# Antibody variants against the heme-degrading monooxygenase HmoA

Target, HmoA from Listeriaceae: MHIETVSIEFETENKEKMLQSVAHHREEMAEFEGFLGYEVWLKEGVRKSTVMNVSRWASKEQFTVWMKQHRDFHRKMKRTGGGGGSELVVTRQTGSYEMI

Starting antibody Fv, numbered sequentially along each chain: VH: QVQLVQSGAEVKKPGSSVKVSCKASGGNFRTFVIHWVRQAPGQGLEWMGEIEGASDTTDYNQRFKGRVTITADESTSTAYMELSSLRSEDTAVYYCAREDLGSDFGAIDIWGQGTLVTVSS VL: DIVMTQTPLSLSVTPGQPASISCRSSQSLAIWFWIWFLHWYLQKPGQSPQLLIYEASNRASGVPDRFSGSGSGTDFTLKISRVEAEDVGVYYCMQDQQFPPTFGQGTKLEIK

All structures and binding effects here are computed rather than measured, and may be mistaken.

## 1. Light-chain D96G

Q: Light-chain Asp96, in CDR-L3, makes a salt bridge and a backbone hydrogen bond to target Lys78. With D96G, would the modelled complex be more or less stable?

A: Far less stable, so the starting design remains the parent sequence. No reliable binding pose emerges. Glycine removes the charge facing Lys78 and may also loosen the loop.

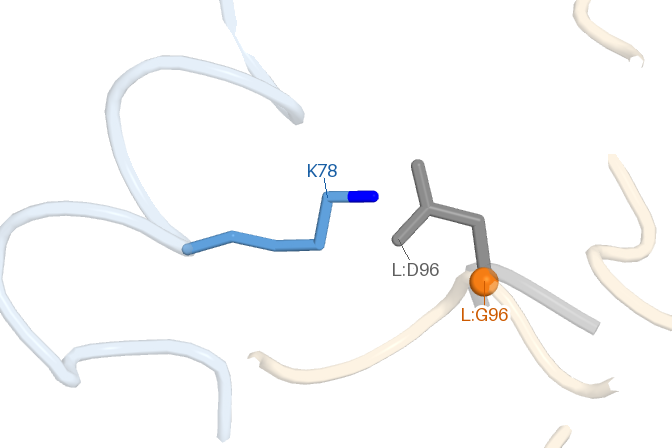
Light-chain D96G near target Lys78, with the old side chain gray, the new residue orange and the target blue. Here and below, any dashes link polar atoms that lie close in one sampled model; the text counts only contacts that most of the models share.

## 2. Light-chain Q98F

Q: Light-chain Gln98, in CDR-L3, only grazes target Lys78. Is Q98F predicted to reinforce the interaction?

A: No, it is likely undermined. Phenylalanine rests against target Gly83 and Gly84, a loop segment that probably offers little shelter for a hydrophobic ring.

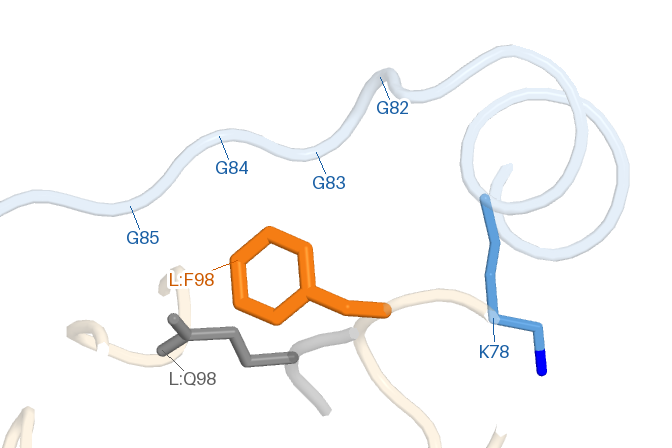
Light-chain Q98F beside target Lys78 and Gly82 through Gly85.

## 3. Heavy-chain T57W and light-chain D96W

Q: Heavy-chain Thr57, in CDR-H2, lies against target Arg79, while light-chain Asp96 pairs with target Lys78. Does the T57W/D96W variant show enhanced predicted affinity over the parent sequence?

A: No, greatly diminished, and the antibody cannot be placed with confidence. Added bulk or the lost salt bridge could be responsible.

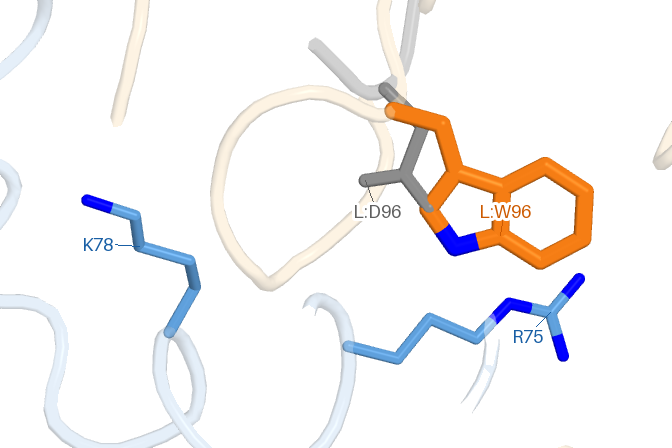
Light-chain D96W with target Arg75 and Lys78.

## 4. Light-chain F37G

Q: Light-chain Phe37, a framework residue, packs against target His74. Does F37G push the expected affinity up or down?

A: Sharply down, with no dependable pose. The ring may both cover His74 and brace the neighbouring CDR-L1 loop, which glycine cannot do.

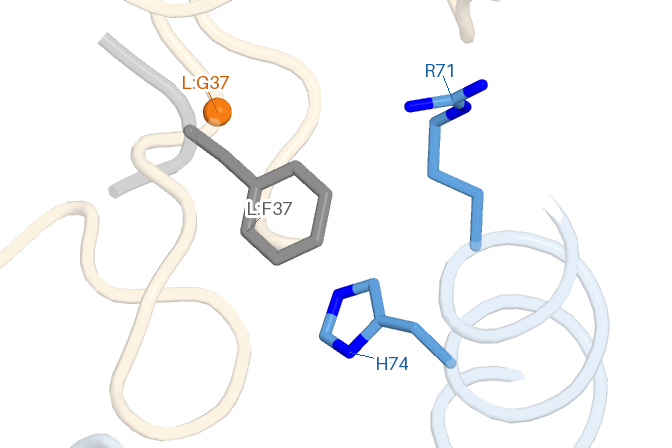
Light-chain F37G with target Arg71 and His74.

## 5. Light-chain Q97K

Q: Light-chain Gln97, in CDR-L3, makes a backbone hydrogen bond to target His74. If Q97K went into the binder, would the predicted complex be more or less stable?

A: More stable, and this variant becomes the parent sequence. Lysine keeps the bond, while light-chain Ile31 gains packing against target His74 and light-chain Phe33 gains a backbone hydrogen bond to target His25. With no new salt bridge, the benefit may be indirect, through the seating of CDR-L1.

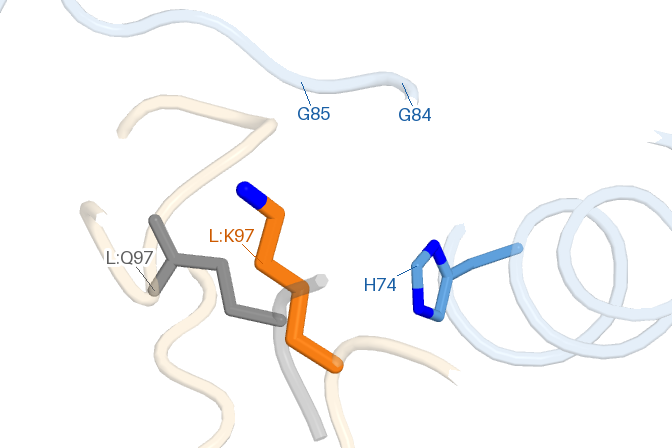
Light-chain Q97K with target His74, Gly84 and Gly85.

## 6. Light-chain F33L

Q: Light-chain Phe33, in CDR-L1, nestles among target Val6, Ile8, Met18, Ser21, Val22, His25 and Asn53, with backbone hydrogen bonds to His25 and Arg92. Is F33L expected to reinforce the interaction?

A: No, it is likely to be severely undermined. Leucine retains only the packing against Ile8 and His25 and the bond to Arg92. Although hydrophobic, it seems too small to fill this pocket.

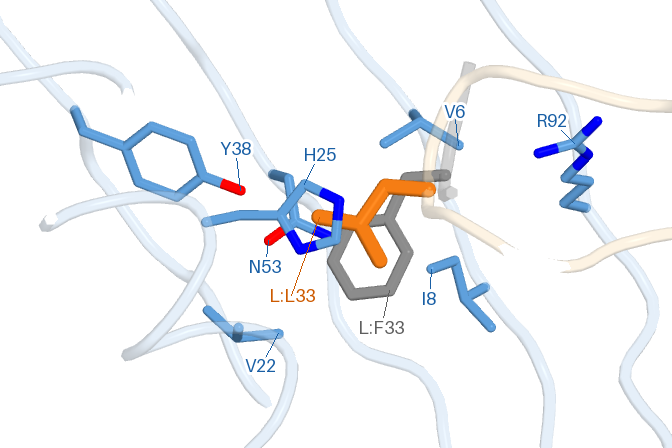
Light-chain F33L among target Val6, Ile8, Val22, His25, Tyr38, Asn53 and Arg92.

## 7. Light-chain E55Y and K97T

Q: Light-chain Glu55, in CDR-L2, forms a salt bridge with target Arg71, and light-chain Lys97 has a backbone hydrogen bond to target His74. Does the E55Y/K97T variant show enhanced computed affinity?

A: No, much diminished, and its pose is uncertain. Tyrosine cannot supply the negative charge, and beta-branched threonine may distort CDR-L3, but their effects cannot be separated here.

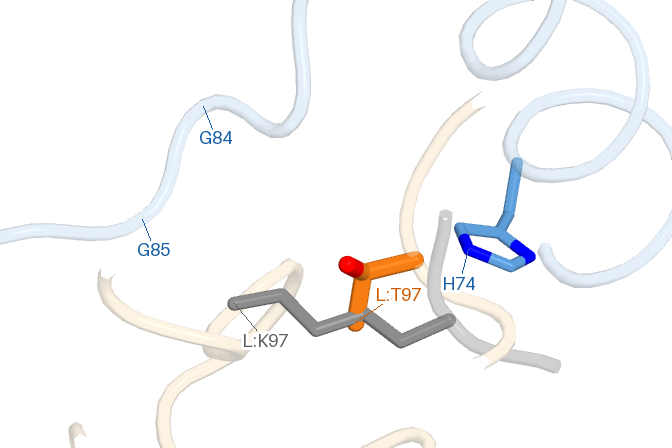
Light-chain K97T with target His74, Gly84 and Gly85.

## 8. Heavy-chain E50I and light-chain D96Y

Q: Heavy-chain Glu50, in CDR-H2, forms salt bridges with target Arg75 and Arg79. Light-chain Asp96 now holds target Lys78 only through a backbone hydrogen bond. Do E50I and D96Y push predicted affinity up or down?

A: Far down, and no trustworthy complex is found. Both substitutions remove acids facing a positively charged helix, which plausibly spoils the charge match.

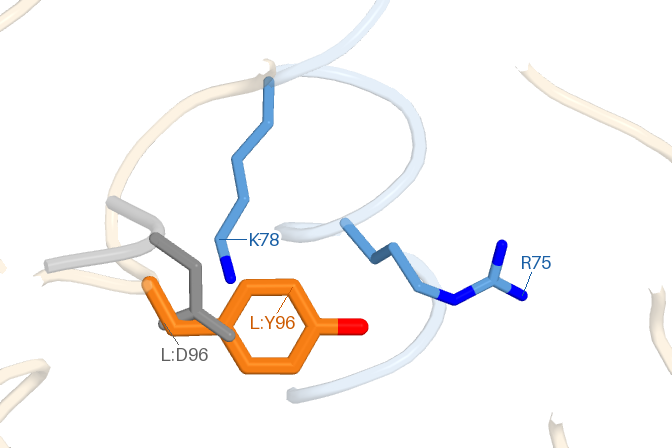
Light-chain D96Y with target Arg75 and Lys78.

## 9. Light-chain F33K

Q: Light-chain Phe33 occupies the pocket that includes target Val6, Ile8, Met18 and Val22. With F33K, would the modelled complex be more or less stable?

A: Much less stable, without a credible pose. Burying a charge among these nonpolar side chains is probably costly, on top of losing the ring.

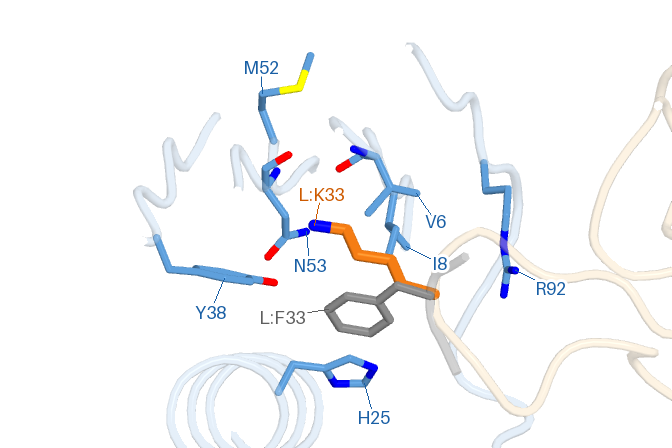
Light-chain F33K laid onto the parent's pose, near target Val6, Ile8, His25, Tyr38, Met52, Asn53 and Arg92.

## 10. Light-chain A30I and P101D

Q: Light-chain Ala30, in CDR-L1, brushes target Arg92, and light-chain Pro101, in CDR-L3, has no consistent target contact. Are A30I and P101D predicted to reinforce the interaction?

A: Yes, it is likely reinforced, and both join the parent sequence. Asp101 forms a salt bridge with target Lys78, while Ile30 only skims target Gly85 and Ser86. Hydrogen bonds involving backbone atoms also appear from light-chain Ser28 to target Ser86 and from light-chain Glu55 to target Arg92. The new charge pair is a plausible explanation, though neither substitution is tested alone.

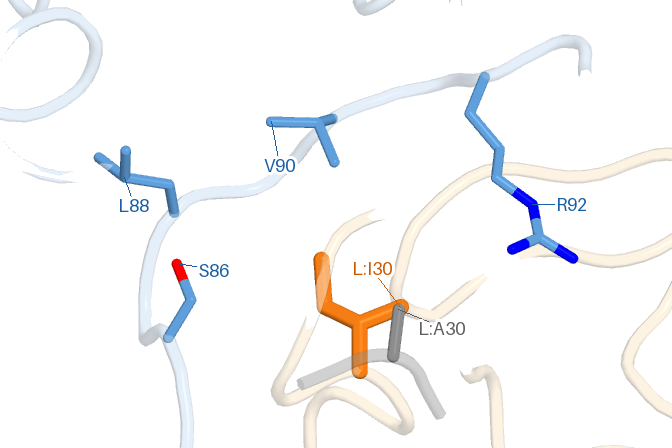
Light-chain A30I with target Ser86, Leu88, Val90 and Arg92.

## 11. Light-chain W32T and W34I

Q: In CDR-L1, light-chain Trp32 lies against target Trp66, His70, Phe73 and His74. Light-chain Trp34 contacts target residues including Val6, Met29, Tyr38, Phe63, Trp66 and Met67, and hydrogen-bonds to the Thr5 backbone. Does the W32T/W34I variant show enhanced predicted affinity?

A: No, greatly diminished. Thr32 scarcely reaches target His70. Ile34 packs only against target His25, Met67 and His70, with a backbone hydrogen bond to Arg92. Light-chain Phe33, Ile35 and Lys97 also lose contacts, suggesting that the smaller side chains leave space unfilled and unsettle their neighbours.

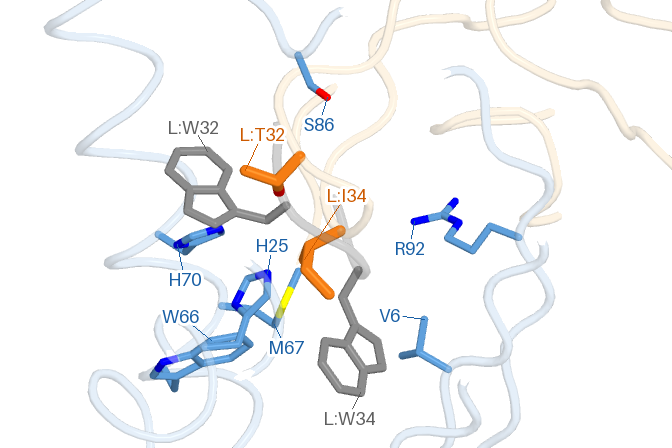
Light-chain W32T and W34I with target Val6, His25, Trp66, Met67, His70, Ser86 and Arg92.

## 12. Heavy-chain G106Y and light-chain W36N

Q: Heavy-chain Gly106, in CDR-H3, has only marginal contact with target Arg71, and light-chain framework Trp36 leans on target Arg92. Do G106Y and W36N push computed affinity up or down?

A: Up, and both are carried into the parent sequence. Tyr106 packs against target Arg71, Asp72 and Arg75 and hydrogen-bonds to Asp72. Asn36 hardly meets Arg92, light-chain Glu55 loses its bond to that arginine, and light-chain Ile31 leaves target His74. The tyrosine's contacts may outweigh these losses, although its contribution is not isolated.

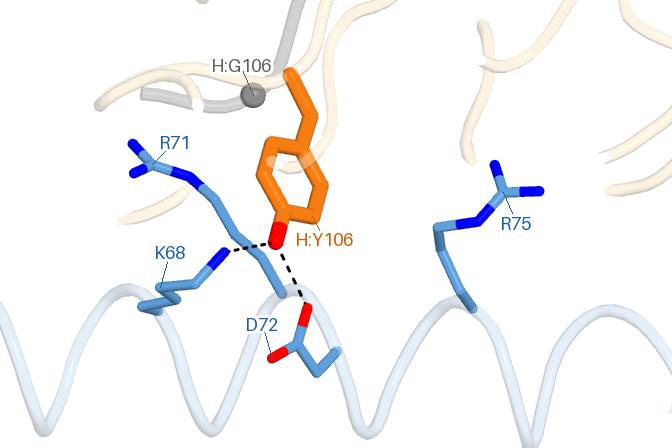
Heavy-chain G106Y with target Lys68, Arg71, Asp72 and Arg75.

## 13. Light-chain I30L and D96Y

Q: Light-chain Ile30 now sits against target Val89 and Arg92, and light-chain Asp96 keeps its backbone hydrogen bond to target Lys78. With I30L and D96Y, would the predicted complex be more or less stable?

A: Far less stable, with no well-defined pose. Every variant replacing Asp96 fares this way, so its charge or its influence on loop shape probably matters. Leucine's different branching could also contribute.

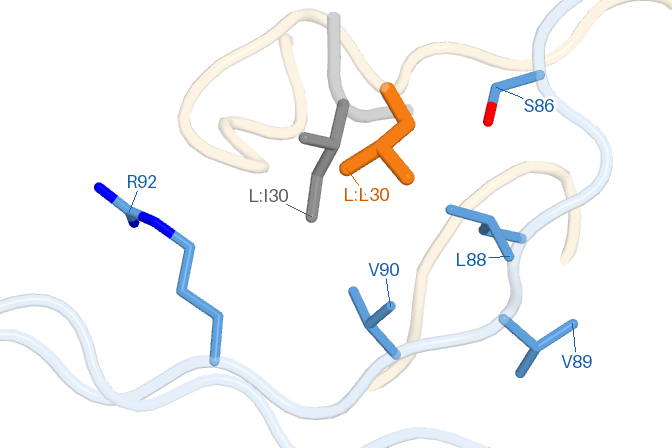
Light-chain I30L with target Ser86, Leu88, Val89, Val90 and Arg92.

## 14. Light-chain K97S

Q: Light-chain Lys97 engages target His74 through a backbone hydrogen bond. Is K97S expected to reinforce the interaction?

A: No, it is likely to be strongly undermined. Serine merely grazes target His74 and Arg75, and the pose shifts. Heavy-chain Thr57, Leu101 and Asp104 lose contacts with target Arg79, Lys68 and Arg71, respectively. Gains elsewhere, including a salt bridge from light-chain Glu55 to target Arg92, apparently do not compensate. A long side chain here may help position the backbone.

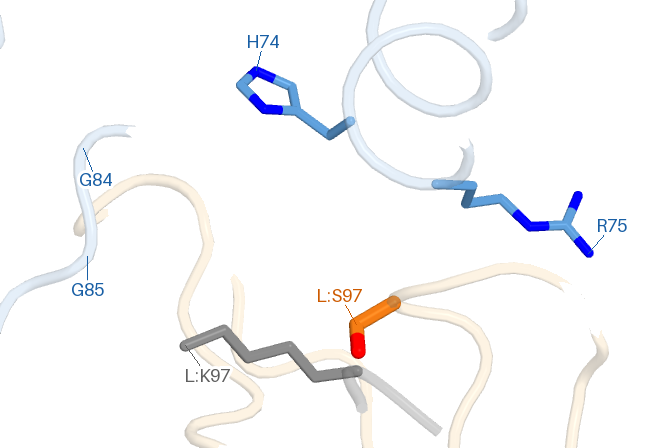
Light-chain K97S with target His74, Arg75, Gly84 and Gly85.

## 15. Heavy-chain D59Y and F105D

Q: Heavy-chain Asp59, in CDR-H2, packs and forms a salt bridge with target Arg79. Heavy-chain Phe105, in CDR-H3, lightly contacts target Arg71. Does the D59Y/F105D variant show enhanced modelled affinity over the parent sequence?

A: No, diminished. Tyr59 only brushes Arg79, and Asp105 finds no lasting target partner. Light-chain Ile31 and Trp32 gain packing, while light-chain Ser28 and Ile30 and heavy-chain Tyr106 lose some. The missing salt bridge is a likely factor, but either substitution could be responsible.

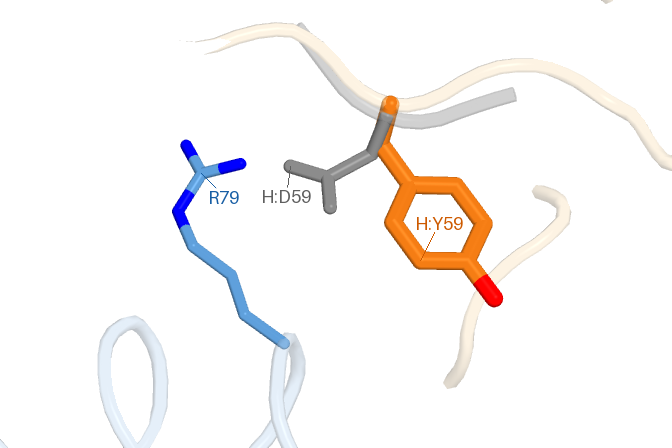
Heavy-chain D59Y beside target Arg79.

## The final design and what HmoA wants

Variant 12 is the best overall and is predicted to bind far better than the start, with a confidently modelled interface. It carries light-chain A30I, W36N, Q97K and P101D, plus heavy-chain G106Y.

Final sequence: VH: QVQLVQSGAEVKKPGSSVKVSCKASGGNFRTFVIHWVRQAPGQGLEWMGEIEGASDTTDYNQRFKGRVTITADESTSTAYMELSSLRSEDTAVYYCAREDLGSDFYAIDIWGQGTLVTVSS VL: DIVMTQTPLSLSVTPGQPASISCRSSQSLIIWFWINFLHWYLQKPGQSPQLLIYEASNRASGVPDRFSGSGSGTDFTLKISRVEAEDVGVYYCMQDKQFPDTFGQGTKLEIK

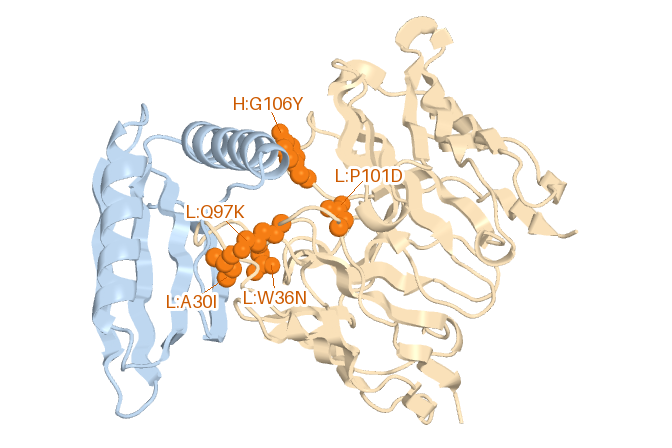
The whole final complex, with the target pale blue, the binder pale orange and side chains that differ from the start as orange spheres.

The predictions favor large aromatic side chains at light-chain Trp32, Phe33 and Trp34, which fill a largely hydrophobic site among the target's strands and helices, and at light-chain Phe37, against target His74.

They also favor acids facing target Arg71, Arg75, Lys78 and Arg79: heavy-chain Glu50, Glu52, Asp59 and Glu99, and light-chain Glu55, Asp96 and Asp101. Heavy-chain Tyr106 adds packing along the same helix, though it and light-chain Asp101 are each supported only as part of a pair of substitutions. At light-chain position 97, lysine is preferred to glutamine and strongly preferred to serine.

The predictions argue against shrinking the aromatic anchors, putting a charge in the pocket around light-chain Phe33, removing acids opposite the basic helix, or placing phenylalanine at light-chain position 98, beside the target's glycine-rich loop.